Researcher: The target is the bacterial ribonuclease VapC: MIAIDTNVLLRYLLRDDEGQAERARRVIEGGERVLITDVVLAETVWTLAGRRYRATRADLIDLIHNLLQDANLRFEDDEVVWSALQAYRRTEADFADALIACKAEKLAAAGDELSTVYTFDDVALQLPGTAKP

The starting binder is a nanobody, numbered sequentially along its chain: QVQLQESGGGLVQAGGSLRLSCAAAGRTSGYLARGWFRQAPGKEREFVGTMNFLVDTPYYADSVKGRFIISRDNAKNTVYLQMNSLKPEDTAVYYCAAGKFPSTRPDGYDYWGQGTQVTVSS

Here is the predicted structure of the unmutated complex.
């Protein structure tokens, strides 16, 4: 199993630089399973949503769903990413905030009951289990 | 299921222009790429260009850069291939394809149209 960083994933998804896109394709499609960590996924989504690429929320939802369905891609926890995607669909929160909330819920359930995820972000308060300090 | 229908092919003189359309119907959600490919008799399908809906940006084969322009109309769920400065070498059946991600390879696309003939005379 190999892992990739945000830049490799972006070149693969965008195909906007023939040399780098082809090298990224060879790595990602080279037969080994490819790990996308939570940090890489979150950074990829906010980079595509930002001023440079301006991807729409609907297209980002489709992208994340496509990544989850790819048999060669691995995630830290597929269930956490899937739950974050559903929260992202149902609220106006950023994907990173949804991922934070869902990951906290999953990790706490392994040893202790999670009571609250604290945030100063008014939009993130749409996510289940969040509050202002 | 995605259904793709190409139109706008025909006969045109060298140096002329032609615009192809690819209308998509069915469950198109999740198909973020539209590819254009072409196939001349006795040859394998050749990549022409792809539109990446994620960033609304096209990518072209070197042989058509500067002459061909891919655009889309979201309201009509349609992608266009504007072909300018046509050469006899551009003669082929042109195919539209839909995939989850952009690709320069045919196996990167899940659904294909039936194709439209473009013939460029000298």
């Amino acid at each position: 199993m190999i892992a990739i960083d945000t830049n490799v994933l972006l070149r693969y998804l965008l195909r906007d630089d023939e040399g780098q896109a082809e090298r990224a394709r060879r790595v990602i499609e080279g037969g080994e399973r490819v790990l996308i960590t939570d940090v890489v996924l979150a950074e990829t989504v906010w980079t595509l949503a930002g001023r440079r690429y301006r991807a729409t929320r609907a297209d980002l939802i489709d992208l994340i769903h496509n990544l989850l369905q790819d048999a060669n891609l691995r995630f830290e926890d597929d269930e956490v990413v899937w739950s974050a995607l559903q929260a992202y669909r149902r609220t106006e929160a950023d994907f990173a905030d949804a991922l934070i909330a869902c990951k906290a819920e999953k990790l706490a359930a392994a040893g202790d009951e999670l009571s609250t995820v604290y945030t100063f972000d008014d939009v993130a308060l749409q996510l289940p289990g969040t509050a202002k300090p | 299921q995605v259904q793709l229908q190409e139109s706008g092919g025909g006969l045109v003189q060298a140096g002329g222009s032609l615009r192809l359309s690819c209308a998509a119907a069915g469950r198109t959600s999740g198909y973020l790429a539209r590819g254009w490919f072409r196939q001349a008799p006795g040859k394998e399908r050749e990549f022409v260009g792809t539109m990446n809906f994620l960033v609304d940006t096209p990518y072209y084969a070197d042989s058509v850069k500067g002459r061909f322009i891919i655009s889309r109309d979201n309201a009509k769920n349609t992608v266009y291939l504007q072909m300018n400065s046509l050469k006899p070498e551009d003669t082929a059946v042109y195919y539209c394809a839909a995939g989850k991600f952009p690709s320069t390879r045919p196996d990167g696309y899940d659904y294909w149209g039936q194709g439209t003939q473009v013939t460029v005379s000298s």

Where do they meet?

Modeller: On a largely helical face, where the target's Leu13, Leu14, Leu48, Leu63 and Leu67 lie among polar and charged residues. Every structure and binding outcome here comes from computation rather than experiment.

Researcher: Is binding lower or higher with serine in place of the binder's Gly30 and phenylalanine in place of Asn52?

Modeller: Far lower, by prediction. Gly30 in CDR1 hydrogen-bonds through its backbone to the target's Asp62 and Asn66, while Asn52 in CDR2 bonds to the backbone of the target's Leu13. Phenylalanine's side chain cannot make that bond, but the mutant has no reliable pose to show which change matters.

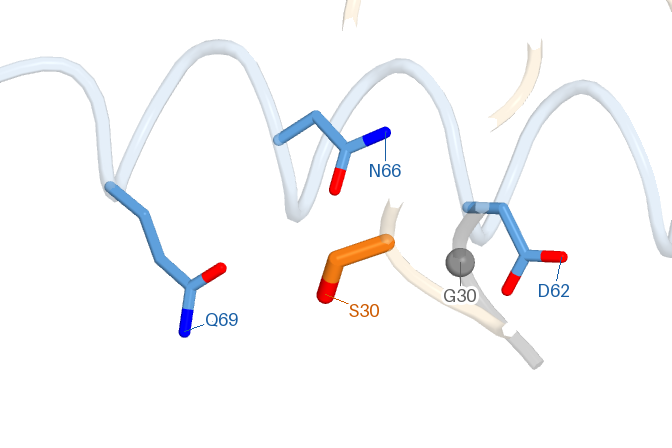
Serine in place of Gly30 near the target's Asp62, Asn66 and Gln69, with the old side chain gray, the new orange and target residues blue. The close-ups each come from a single predicted structure, whose polar contacts are dashed; the text follows the consensus of the predictions, so the two can differ.

Researcher: Do leucine in place of Asn52 and valine in place of Arg105 compromise recognition?

Modeller: Yes, predicted recognition suffers. Valine removes a positive CDR3 charge near the target's Arg25, which should ease repulsion, but leucine gives up the hydrogen-bonding amide. The pose is too uncertain to separate the effects.

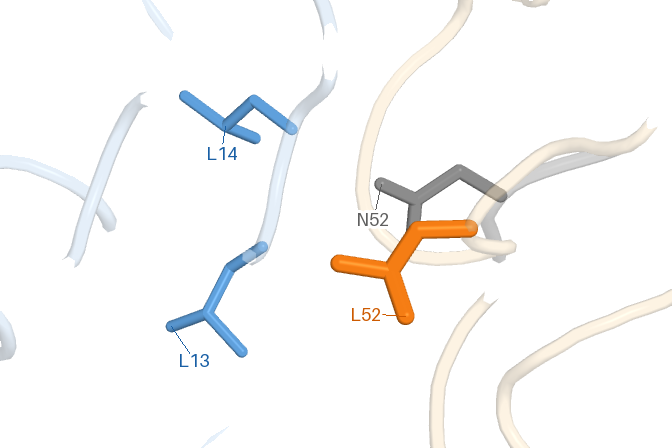
Leucine in place of Asn52, beside the target's Leu13 and Leu14.

Researcher: With lysine in place of Ser29 and isoleucine in place of Phe101, how does the binder compare with the running best?

Modeller: It is predicted to bind worse. Ser29 only grazes the target's Asp62, whereas Phe101 in CDR3 rests against its Leu13, Leu63, Asn66 and Leu67. Isoleucine may cover that patch less well than a broad ring, though its placement is unclear.

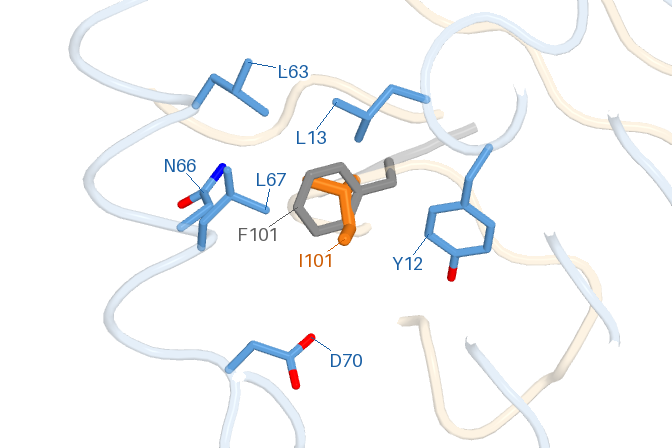
Isoleucine in place of Phe101, near the target's Leu13, Leu63, Asn66 and Leu67.

Researcher: Does binding fall or rise with valine in place of the binder's Phe53 and leucine in place of its Tyr59?

Modeller: It falls sharply in the prediction, leaving no dependable pose. Phe53 merely brushes the target's Asp59, and Tyr59 its Arg15 and Glu18. Such light contacts don't explain the loss; perhaps the rings support CDR2's shape.

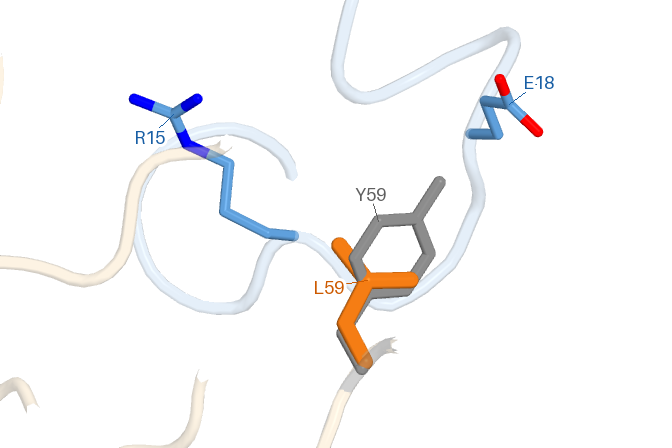
Leucine in place of Tyr59, laid onto the earlier design's pose near the target's Arg15 and Glu18.

Researcher: Is recognition compromised by proline in place of Leu32 and serine in place of Phe53?

Modeller: Yes, the predicted loss is large. The binder's Leu32 lies against the target's Asp59, Asp62 and Leu63. Proline could shorten that reach and distort CDR1, but Phe53 also loses its ring, and the pose is unresolved.

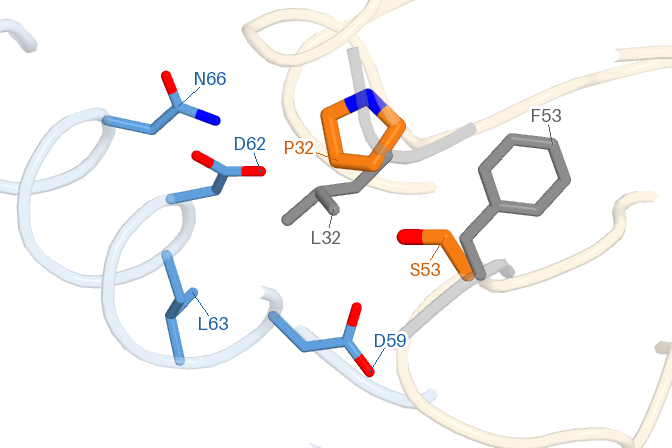
Proline in place of Leu32 and serine in place of Phe53, near the target's Asp59, Asp62 and Leu63.

Researcher: How do glycine in place of Ser29 and serine in place of Phe101 compare with the running best?

Modeller: Expected binding is much worse. No trustworthy pose emerges, but small, polar serine would presumably leave the target leucines under Phe101 uncovered. Glycine may also loosen CDR1.

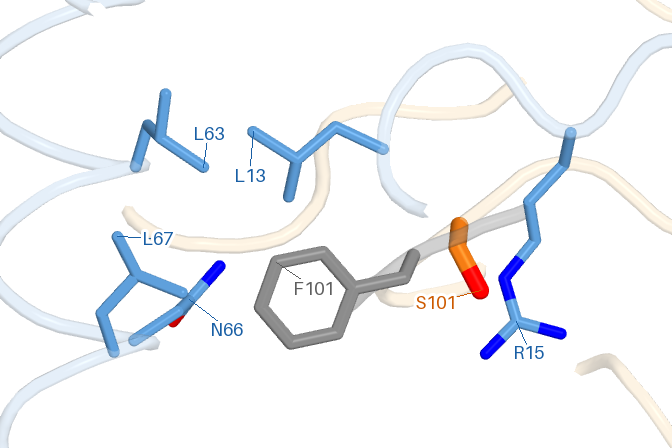
Serine in place of Phe101, near the target's Leu13, Leu63, Asn66 and Leu67.

Researcher: Is binding lower or higher after isoleucine in place of Leu32 and tyrosine in place of Pro102?

Modeller: Much lower, as modelled. Isoleucine branches closer to the backbone than leucine, and tyrosine is far bulkier than the proline resting on the target's Arg15. Either might spoil the fit, and no firm pose settles it.

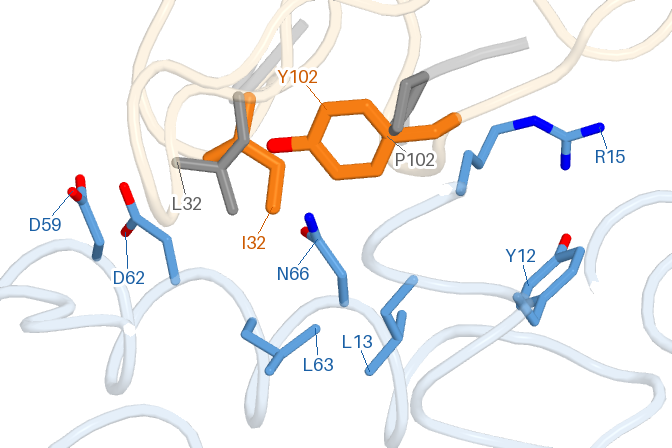
Isoleucine in place of Leu32 and tyrosine in place of Pro102, with the target's Arg15, Asp62 and Leu63.

Researcher: Do asparagine in place of Leu32 and isoleucine in place of Phe101 impair recognition?

Modeller: Yes, severely, by prediction. Both original side chains touch the target's Leu63, so making one polar and shrinking the other plausibly weakens a shared hydrophobic contact. The new contacts are uncertain.

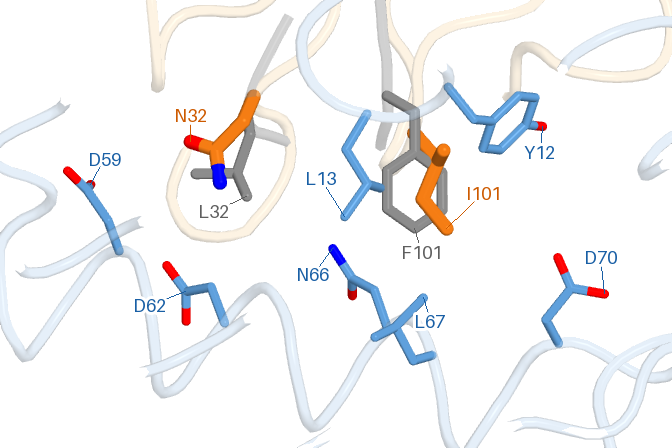
Asparagine in place of Leu32 and isoleucine in place of Phe101, near the target's Leu13, Asp62 and Asn66.

Researcher: With tyrosine in place of Leu32 and leucine in place of Phe101, where does the mutant stand against the running best?

Modeller: Far behind in computed binding, without a settled pose. Both positions remain largely hydrophobic, which suggests that shape matters around the target's Leu63.

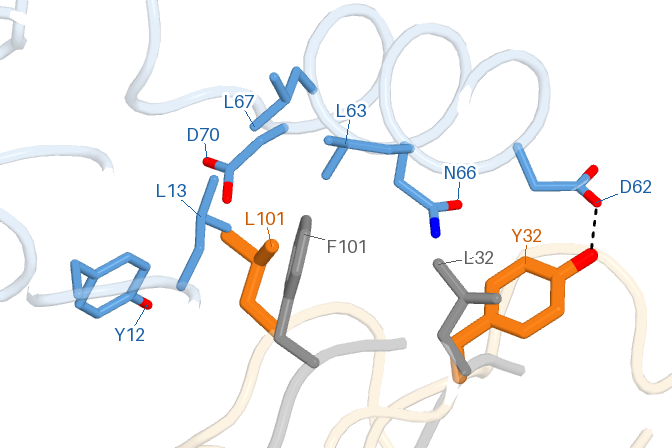
Tyrosine in place of Leu32 and leucine in place of Phe101, around the target's Leu63 and Asn66.

Researcher: Does binding go down or up with tryptophan in place of Leu32 and asparagine in place of Leu54?

Modeller: Predicted binding drops steeply. Leu54 in CDR2 nestles against the target's Leu48, Ala55, Asp59 and Leu63. Asparagine may be too polar there, and tryptophan too large nearby, though neither can be placed reliably. The starting design remains the running best.

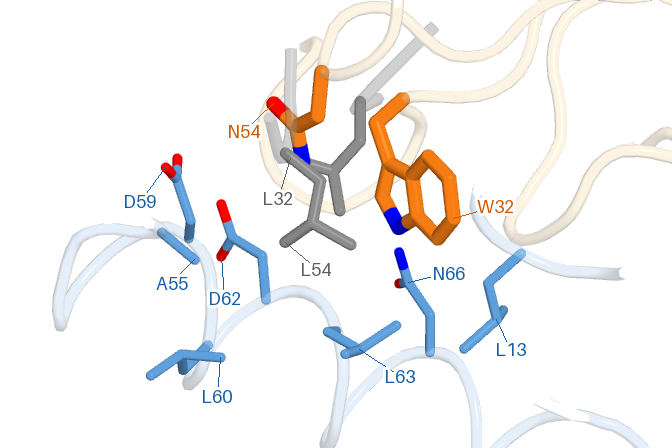
Tryptophan in place of Leu32 and asparagine in place of Leu54, near the target's Ala55, Asp59 and Leu63.

Researcher: Do proline in place of Thr104 and tyrosine in place of Arg105 compromise recognition?

Modeller: No, predicted recognition improves. Proline packs against the target's Arg15, which threonine hardly reached. Tyrosine replaces the like-charge encounter with the target's Arg25, lying against it and Glu22 and hydrogen-bonding to Glu22. Either change could contribute, and both carry forward into the new running best.

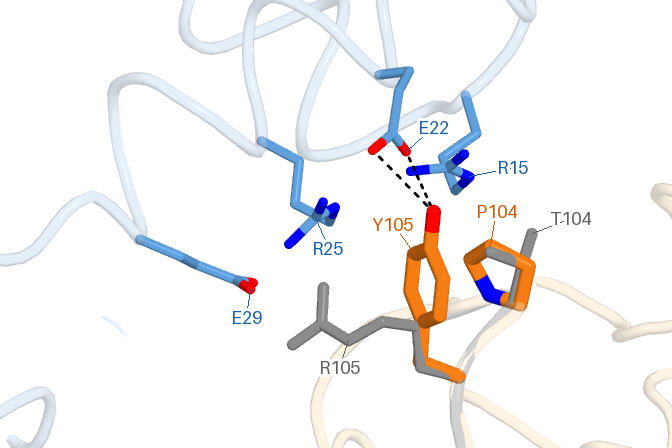
Proline in place of Thr104 and tyrosine in place of Arg105, with the target's Arg15, Glu22 and Arg25.

Researcher: Following alanine in place of both Pro58 and Pro102, how does the binder compare with that running best?

Modeller: It is predicted to bind better, so both changes stay. The contacts don't explain why: position 58 has no lasting target contact either way, Ala102 only skims the target's Arg15, and the binder's Leu54 loses the target's Ala55. Removing prolines might let the loops settle differently.

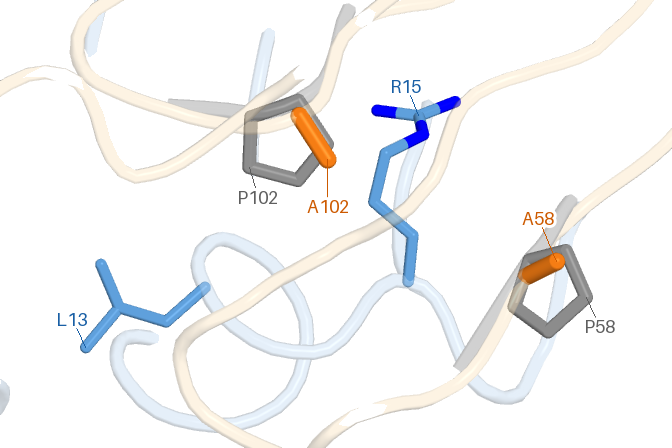
Alanine in place of Pro58 and Pro102, with the target's Leu13 and Arg15.

Researcher: Is binding lower or higher with tyrosine in place of Leu54 and isoleucine in place of Pro104?

Modeller: Far lower, in the prediction. Tyrosine keeps the target's Leu63 and gains packing and a backbone hydrogen bond at its Leu13, but abandons its Leu48 and Asp59. Isoleucine scarcely reaches the target's Arg15. The binder's Leu32 also loses Asp59, while Phe101 regains Leu67, a target contact that had lapsed. The lost packing seems to outweigh the gains.

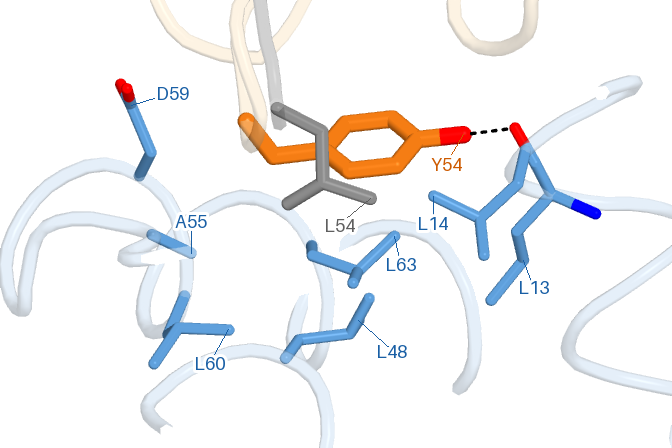
Tyrosine in place of Leu54, among the target's Leu13, Leu48, Asp59 and Leu63.

Researcher: Do tyrosine in place of Asn52 and histidine in place of Tyr105 hurt recognition?

Modeller: No, predicted recognition is essentially unaffected, and neither change is kept. Tyr52 trades the hydrogen bond for packing on the target's Leu13, so asparagine appears replaceable here. His105 hydrogen-bonds to the target's Glu22 and Arg25, but packs only against Arg25.

Elsewhere, the binder's Leu54, Lys100 and Phe101 pick up the target's Ala55, Gln69 and Leu67, respectively. The binder's Leu32 loses Leu63, and its Tyr59 loses a hydrogen bond that the running best makes to Glu18. These shifts may cancel out.

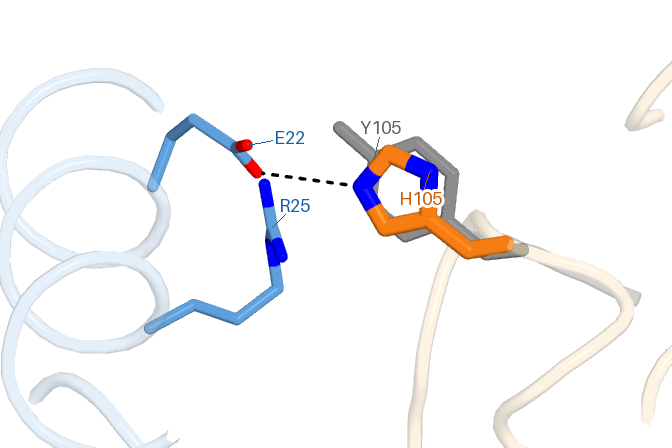
Histidine in place of Tyr105, beside the target's Glu22 and Arg25.

Researcher: With serine in place of Gly30 and leucine in place of Tyr31, how does the mutant compare with the running best?

Modeller: Its modelled binding is much worse. Ser30 keeps the backbone bond to the target's Asn66 but loses the one to Asp62, although Phe101 recovers the target's Leu67. Neither residue at binder position 31 holds a target contact. Glycine may permit a backbone shape that serine resists, but serine is never tested alone.

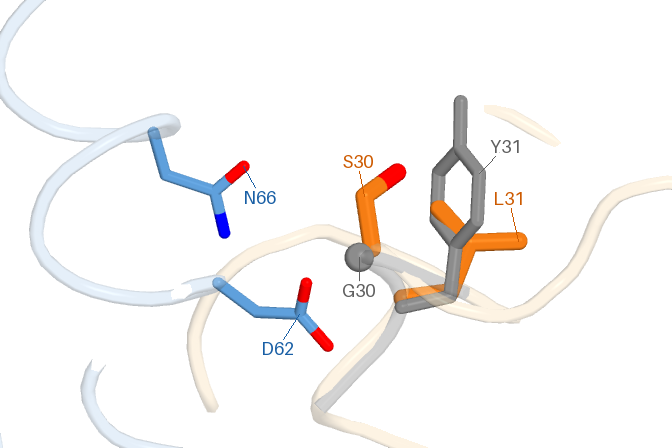
Serine in place of Gly30 and leucine in place of Tyr31, near the target's Asp62 and Asn66.

Researcher: Which design is best overall?

Modeller: The one carrying Ala58, Ala102, Pro104 and Tyr105: QVQLQESGGGLVQAGGSLRLSCAAAGRTSGYLARGWFRQAPGKEREFVGTMNFLVDTAYYADSVKGRFIISRDNAKNTVYLQMNSLKPEDTAVYYCAAGKFASPYPDGYDYWGQGTQVTVSS

Its predicted binding is far better than the start's, with moderate confidence in the interface.

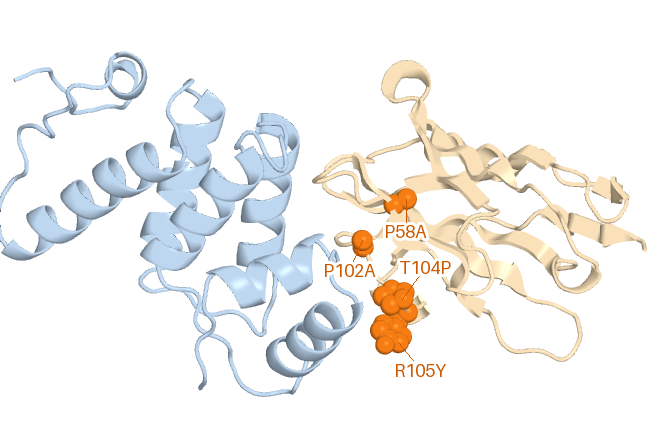
The final complex, target pale blue and binder pale orange, with side chains that differ from the start as orange spheres.

Researcher: What does this target want from a binder?

Modeller: The predictions favor Leu32, Leu54 and Phe101 gathered around the target's Leu63, with Gly30's backbone bonding to its Asp62 and Asn66. The binder's Val55 covers the target's Leu14 and Tyr53, and Lys100 rests on Asn66. The target's Glu18 takes a hydrogen bond from Tyr59 and a salt bridge from framework Lys65, though the binder's own Asp62 brings a like charge close.

In CDR3, they favor small alanine at 102, proline at 104 against the target's Arg15, and a hydrogen-bonding ring at 105, rather than arginine, facing its Glu22 and Arg25. Position 52 can meet the target's Leu13 through asparagine or, apparently, tyrosine.

They discourage reshaping binder positions 32, 54 and 101 or making them polar, giving Gly30 a side chain, and removing the ring at 53. Since every mutant pairs two changes, each preference is an inference.